# Side-chain changes in a minibinder for a lamprey fatty acid binding protein

The target is liver basic fatty acid binding protein 10b from lampreys (Petromyzontidae): MAFNGKWKLISTDNYDEFMKICKFPDDVIAKGRDAVTETTIEQTGDKFVVKAVTNGKEVVNSFTLGQETSLTGTLGTSAKCIAVLEGGKLIYKVDKLTHTQEVKGDELIENVTAGNVTMIRKHKRVA

The starting design is a 70-residue minibinder: MVVFNEDESFLELLEKFENAVSGEDGPMTKYILTVFFDQYPPPDPNNPEEVKEGKKELIRILEKMIEARQ

Structure prediction before any mutation:
Amino acid sequence: MAFNGKWKLISTDNYDEFMKICKFPDDVIAKGRDAVTETTIEQTGDKFVVKAVTNGKEVVNSFTLGQETSLTGTLGTSAKCIAVLEGGKLIYKVDKLTHTQEVKGDELIENVTAGNVTMIRKHKRVA
Amino acid sequence: MVVFNEDESFLELLEKFENAVSGEDGPMTKYILTVFFDQYPPPDPNNPEEVKEGKKELIRILEKMIEARQ
Repeated sequence: MAFNGKWKLISTDNYDEFMKICKFPDDVIAKGRDAVTETTIEQTGDKFVVKAVTNGKEVVNSFTLGQETSLTGTLGTSAKCIAVLEGGKLIYKVDKLTHTQEVKGDELIENVTAGNVTMIRKHKRVA
Repeated sequence: MVVFNEDESFLELLEKFENAVSGEDGPMTKYILTVFFDQYPPPDPNNPEEVKEGKKELIRILEKMIEARQ
């Protein structure tokens, strides 16, 4: 299972431009630049359990490929999505947004596109 | 004009937000806010003050995002 492991966020390209087209307040954008995130992914068959720890606080989400699920975030937020796996690439289906994850060696690479802006998040395997 | 109340649940606040932003932007923005908005610690559900502060911060952010679209 290529996604299995513990991953540390090491870079986010186009972060400011992406957050601005999403109309986030400037102070929120500034705060997010310094966030430290580790993510543990456990895949068993079609089921994923994703545990993200940011600044010592944990958010756990689970989903099954092809099934609509509600993801929960910080501040109590939630959103629905359907995730599918195509050619080793995990694709989260959301209106007007392209979000993909792919493992290449010891990196987990996320592409997030809204409008004409693509944010690229890279994670390094740490376990 | 959308009015957010601290008495509303987190789910109710997000539903109001989604309805206030024109249909196509609502689901995308809610997804980004949920999945990539890891800059704030989650409120402890057993700590009423943290829940209250978390709702205040979410309301502030949602109001700003609505204003930016008007």

The binder's second helix lies between two largely hydrophobic parts of the target: a helical side with F18, C22, F24 and V28, and a side built from strands, with L71, A79, V94 and L97. The loop after that helix reaches the target's T54, K57, T74 and L75, while the binder's third helix runs past the target's K23, P25 and D27.

All structures and binding outcomes here are computed, not measured. Each variant is compared with its parent, the best design up to that point.

## T34V

Binder T34, in the second helix, packs against the target's L71, T72 and T77 to A79, and hydrogen bonds to T77 and the S78 backbone. Per the model, T34V probably enhances recognition of the target, and it becomes the parent.

Valine still packs on target residues 77 to 79, and backbone hydrogen bonds to the target's T74 replace the earlier ones. Valine is threonine's shape with a methyl for the hydroxyl, so this spot may prefer a compact nonpolar group.

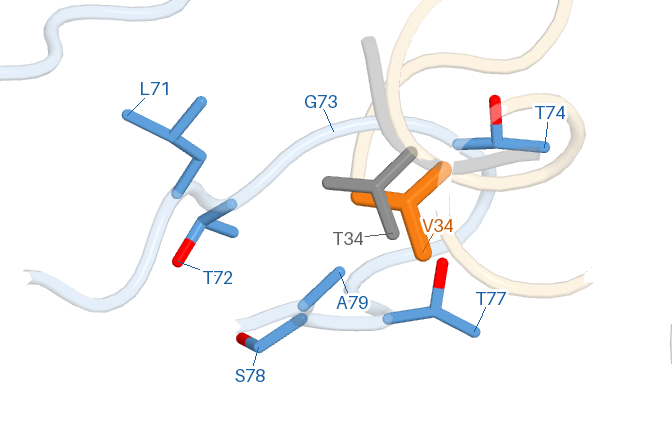
T34V near the target's L71, T74, T77 and A79, with the old side chain gray, the new one orange and target residues blue. In every panel, a dashed line is a polar contact in that particular model; only those that persist from model to model count as bonds in the text.

## I32E

Binder I32, also in the second helix, sits among the target's F18, M19, F24 and L97. Once I32E is made, the binder is predicted to grip more loosely than the parent, which stays.

Glutamate touches only the target's C22 and L97. The likely costs are the lost aromatic packing and a carboxylate stripped of water with no countercharge to meet it.

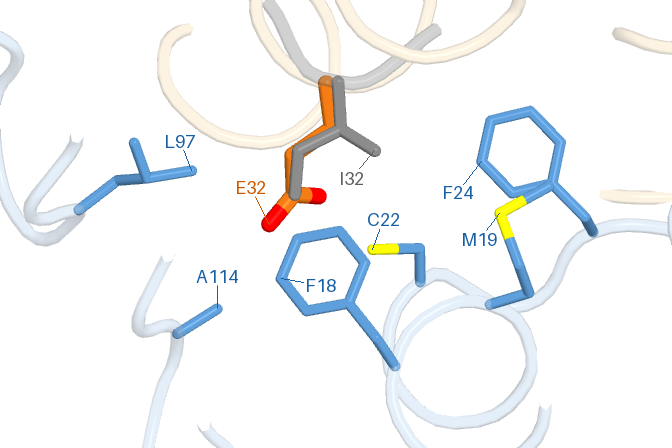
I32E with the target's F18, M19, C22, F24 and L97.

## L33S

The next binder residue, L33, packs on the target's F24, and its backbone hydrogen bonds to T74. Versus the parent, L33S is expected to bind worse and is dropped.

Serine keeps both interactions, so the contacts alone do not explain the loss. A small polar side chain may bury less of that ring, and serine also supports a helix less well than leucine.

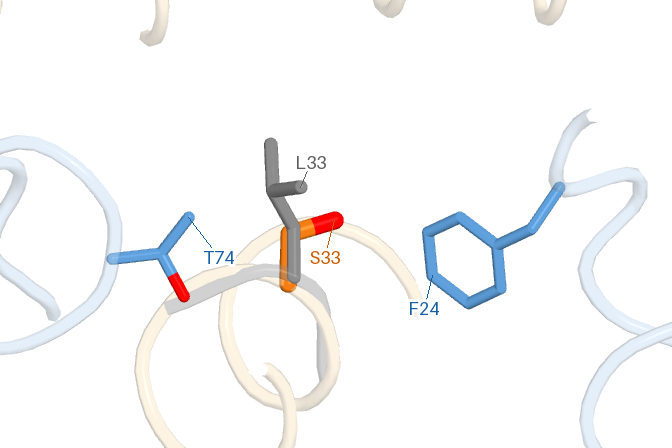
L33S beside the target's F24 and T74.

## I32W/V34Y/M65F

Binder I32 occupies the hydrophobic cluster around target F18, V34 rests on target residues 77 to 79, and M65, in the third helix, touches target F24. The predicted effect of these three substitutions is strongly unfavorable, so the parent stands.

Tryptophan keeps the target's F18 and F24 but trades M19 and L97 for V112. Tyrosine shifts toward the target's L71 to G73 and loses the T74 hydrogen bonds, while phenylalanine adds target K23. The larger rings may crowd the interface, though none can be blamed individually.

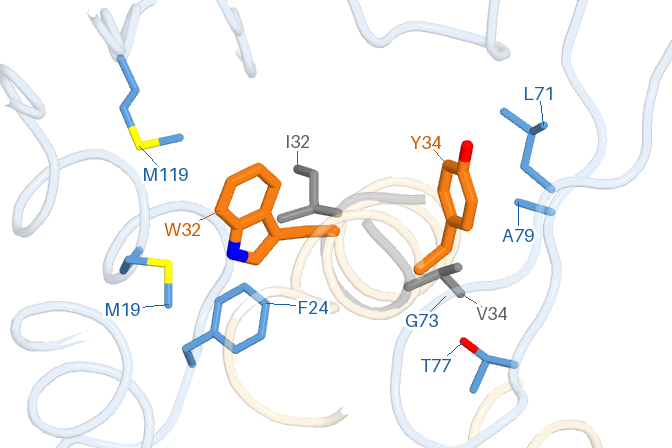
I32W and V34Y with the target's M19, F24, L71, G73, T77 and A79.

## K30Y

Binder K30, in the second helix, packs on the target's A79. In the model, K30Y probably impairs recognition, and it is not kept.

Tyrosine adds packing on the target's S78 and a hydrogen bond to its backbone, but the neighboring binder Y31 loses target C81. The ring may disturb a more useful neighbor; added contacts do not guarantee a better interface.

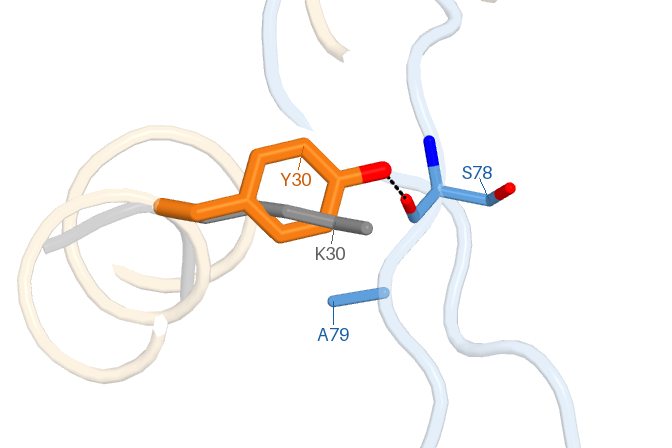
K30Y next to the target's S78 and A79.

## F37M

Binder F37, in the loop after the second helix, packs on the target's M19, F24, V28 and T74, with a backbone hydrogen bond to T74. With F37M, the binder is expected to grip more tightly than the parent, and this variant takes over.

Methionine retains all of these except target M19. Next door, binder D38 exchanges a hydrogen bond to target T37 for a salt bridge with target R121. A flexible hydrophobic chain may fit here more easily than a rigid ring.

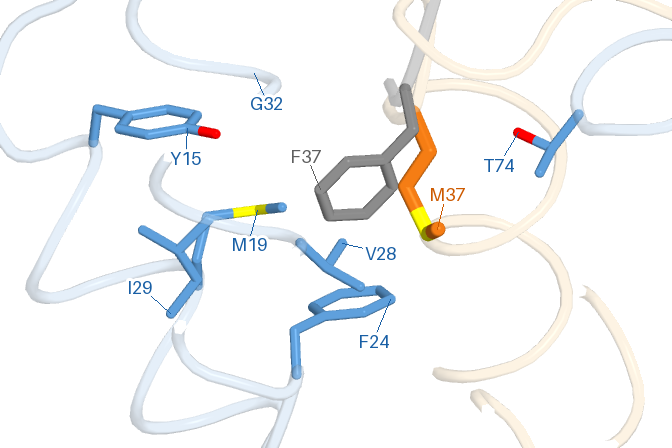
F37M among the target's M19, F24, V28 and T74.

## D38P

Binder D38 packs on the target's T54 besides pairing with R121. Against the parent, D38P is predicted to bind about equally well, so the parent is retained.

Proline keeps the packing and gives up the salt bridge. Either that charge pair contributes little, or a stiffer loop makes up for it.

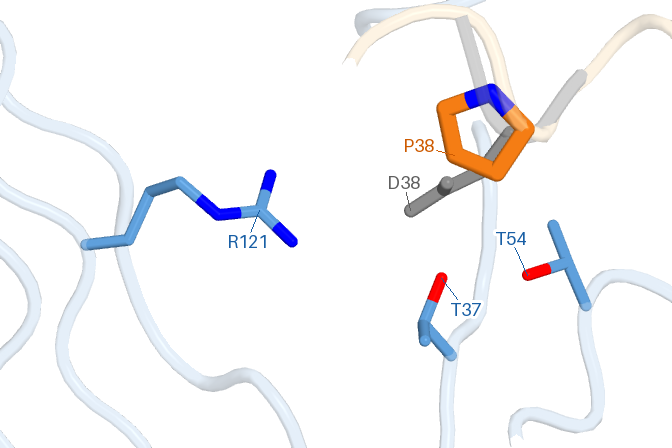
D38P with the target's T37, T54 and R121.

## D25Q

Binder D25, early in the second helix, has no persistent contact with the target. D25Q has essentially no computed effect on binding and is not adopted.

Glutamine finds no lasting partner either, which probably explains why removing the charge matters so little.

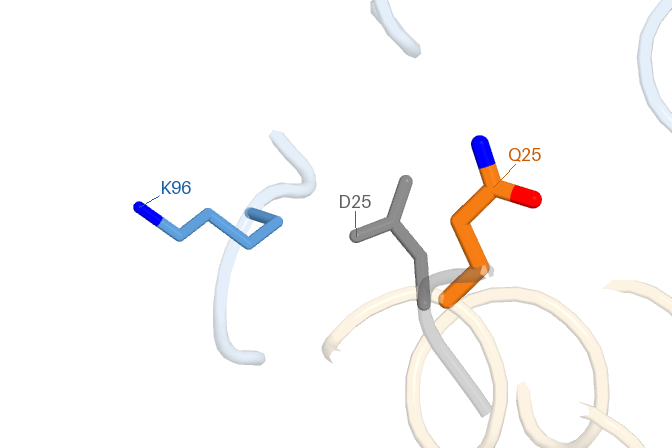
D25Q and the target's K96.

## L58V

Binder L58, in the third helix, packs on the target's L75 and T77. The model suggests that L58V weakens recognition, and the parent stays.

Valine reaches only target L75. Binder F10 gains contacts with target residues 75 to 77, apparently without compensating. Leucine's extra length, and its better fit to a helix, probably matter here.

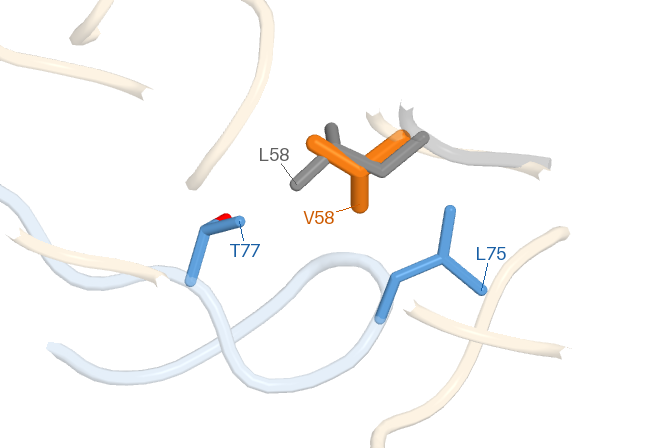
L58V beside the target's L75 and T77.

## Q39G/P43A/R69Y

In the binder's loop, Q39 packs on target K31 and G32 and hydrogen bonds to the V28 backbone, while P43 rests on target L75. Binder R69, in the third helix, packs on target K23 and hydrogen bonds to the C22 backbone. With all three replaced, the predicted grip is about as tight as the parent's, and none is carried forward.

Glycine and alanine only graze the target, whereas tyrosine preserves arginine's contacts. Binder F10, L11 and E24 gain packing, which may offset these losses and those of backbone hydrogen bonds to target T74.

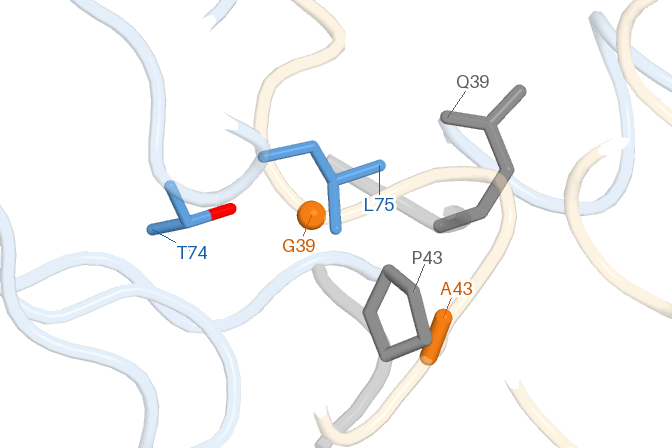
Q39G and P43A near the target's T74 and L75, with the old binder superimposed on the new pose.

## L33H

Binder L33 now packs on both F24 and T74 of the target, keeping its backbone hydrogen bond to T74. Relative to the parent, L33H is predicted to bind worse and is discarded.

Histidine has the same partners, so again the contacts say little. Since both a small and a large polar replacement fare worse, leucine's hydrophobic character, rather than size alone, is the likely asset.

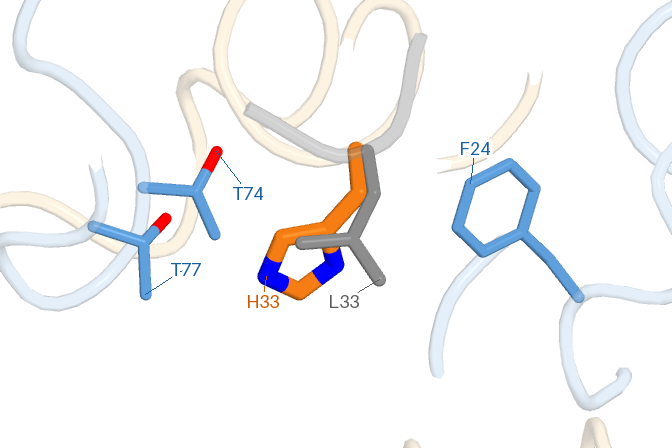
L33H with the target's F24, T74 and T77.

## D25T/Y40K/A68D

Binder D25 has no regular partner. Y40, in the binder's loop, packs on target V28, K31 and L75 and shares a backbone hydrogen bond with L75; binder A68, in the third helix, touches target K23. For modelled binding, this combination is highly unfavorable, and the parent remains.

Threonine stays out of contact, and aspartate hardly reaches target K23. Lysine loses the tyrosine's interactions and puts a positive charge near target K31. That makes Y40K the chief suspect, although it is not tested alone.

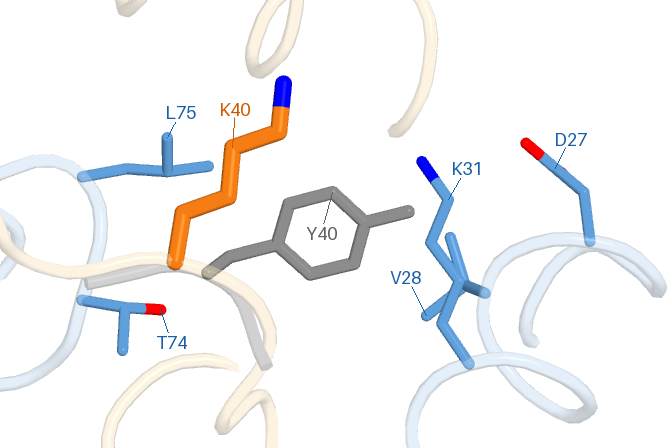
Y40K near the target's D27, V28, K31, T74 and L75.

## M37D

Binder M37 packs on the target's F24, V28 and T74. According to the model, M37D probably impairs recognition, so methionine stays.

Aspartate keeps its backbone hydrogen bond to target T74 but falls short of V28, and binder Q39 loses its hydrogen bond to that valine's backbone. Taken with F37M, this suggests a position suited to a pliable nonpolar chain and poorly suited to a short charged one.

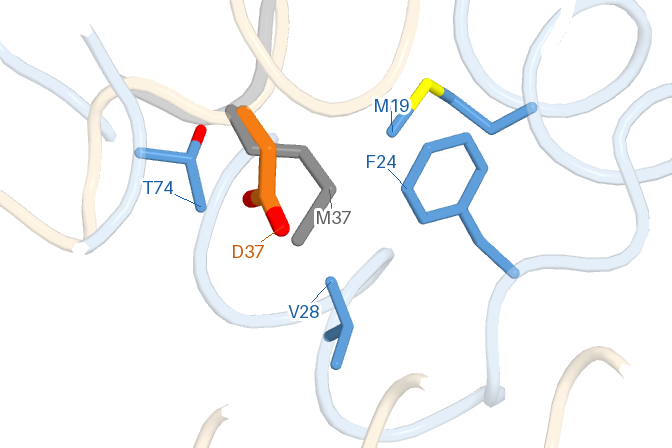
M37D among the target's M19, F24, V28 and T74.

## T29I/D38P/P43A

Binder T29, in the second helix, makes no consistent target contact. Binder D38 touches target T54 and pairs with R121, and binder P43 packs on target L75. Once these substitutions are made, the binder is predicted to hold the target more tightly, and all three enter the new parent.

Isoleucine packs on the target's C22 and F24. Proline keeps target T54, loses the salt bridge and gains a backbone hydrogen bond to T74; alanine keeps target L75 and adds a backbone hydrogen bond to K57. D38P alone was neutral, and P43A belonged to a neutral combination, so the added hydrophobic packing of T29I is a plausible source of the gain. No variant isolates it, however.

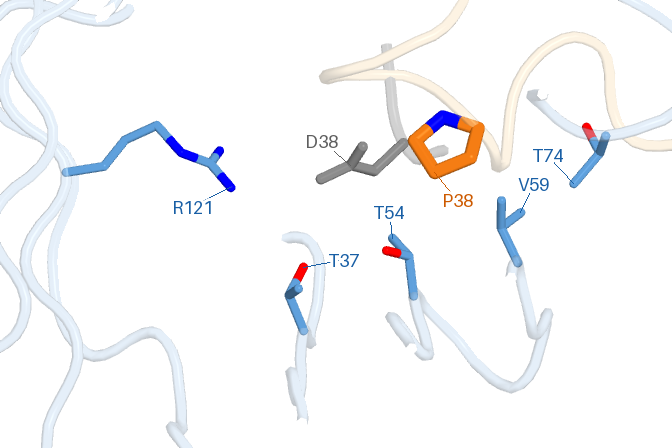
D38P with the target's T37, T54, V59, T74 and R121.

## L11I/E24H/E57K

Binder L11, in the first helix, packs on target T77, and the backbone of binder E24, in a loop, hydrogen bonds to target K96. Binder E57, in the third helix, pairs with target K31 but lies near the like-charged D27. Versus the parent, the variant is expected to bind about as well, and it is not kept.

Isoleucine moves to target G76, histidine preserves the backbone bond, and lysine has no stable partner. Removing an attraction and a repulsion together at binder position 57 may roughly cancel.

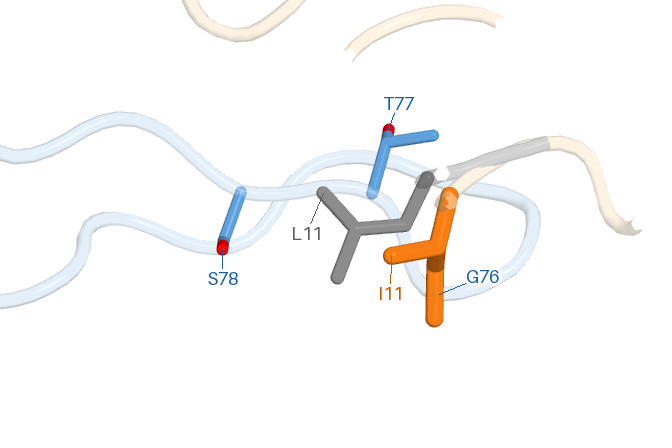
L11I beside the target's G76, T77 and S78.

## R69Y

Binder R69 packs on target K23 and hydrogen bonds to the C22 backbone. R69Y makes no appreciable difference to predicted binding, leaving the parent in place.

Tyrosine keeps both interactions and adds packing on target C22. Either long side chain seems able to serve at the end of this helix.

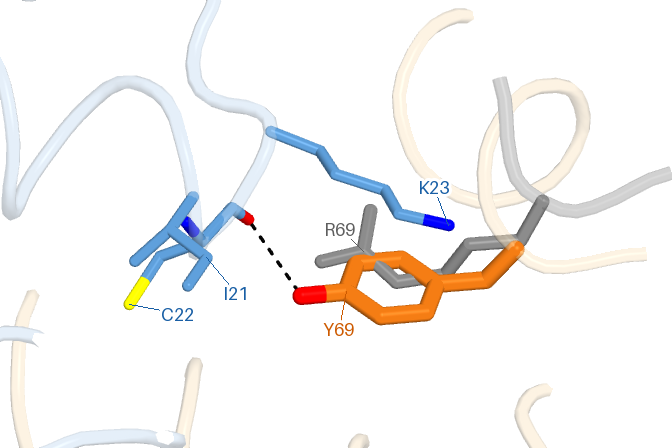
R69Y with the target's I21, C22 and K23.

## Y40A/P42S/R69Y

Binder Y40 packs on target V28 and K31, binder P42 just brushes target K57, and binder R69 contacts target C22 and K23. Per the model, this combination probably impairs recognition, and the parent is retained.

Alanine loses the ring's packing and only skims target T74. Serine packs on target K57, and tyrosine behaves as it did alone. Because R69Y was neutral, the loop substitutions are the likely cause. Both variants lacking Y40 fare worse, which points to that ring without excluding P42S.

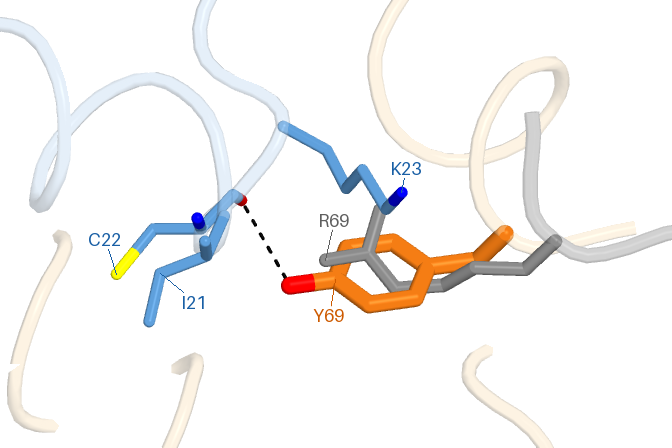
R69Y, within this combination, beside the target's I21, C22 and K23.

## The best design

The best design carries T29I/T34V/F37M/D38P/P43A. It is predicted to bind far better than the starting design, with a confidently modelled interface.

Its sequence is: MVVFNEDESFLELLEKFENAVSGEDGPMIKYILVVFMPQYPPADPNNPEEVKEGKKELIRILEKMIEARQ

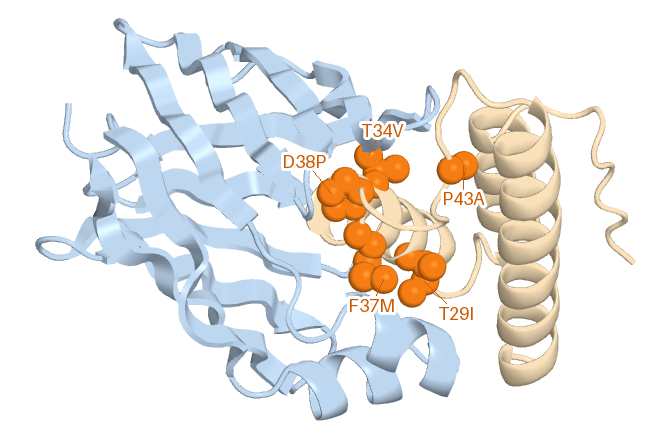
The whole final complex, with the target pale blue, the binder pale orange and side chains that differ from the start as orange spheres.

## What this target wants from a binder

The predictions favor a hydrophobic second helix. Binder I32 and L33 cover the target's F24, with I32 also reaching F18 and L97, and I29 extends that patch to target C22. Compact valine suits binder position 34, against target S78 and A79. Binder M28, Y31 and F36 pack around target L97, H99 and V112, though they were never varied.

In the binder's loop, the predictions favor flexible, nonpolar methionine at 37 and probably tyrosine at 40, against target V28 and K31. Leucine is preferred to valine at binder position 58. Binder positions 25, 38 and 69 tolerate the single substitutions tried, and the salt bridge to target R121 appears dispensable.

The models argue against acids at binder positions 32 and 37, polar residues at 33, tyrosine at 30, and larger aromatics placed together at 32, 34 and 65. A positive charge at binder position 40, beside target K31, is also suspect. Overall, they favor well-fitted nonpolar packing over added bulk or charge.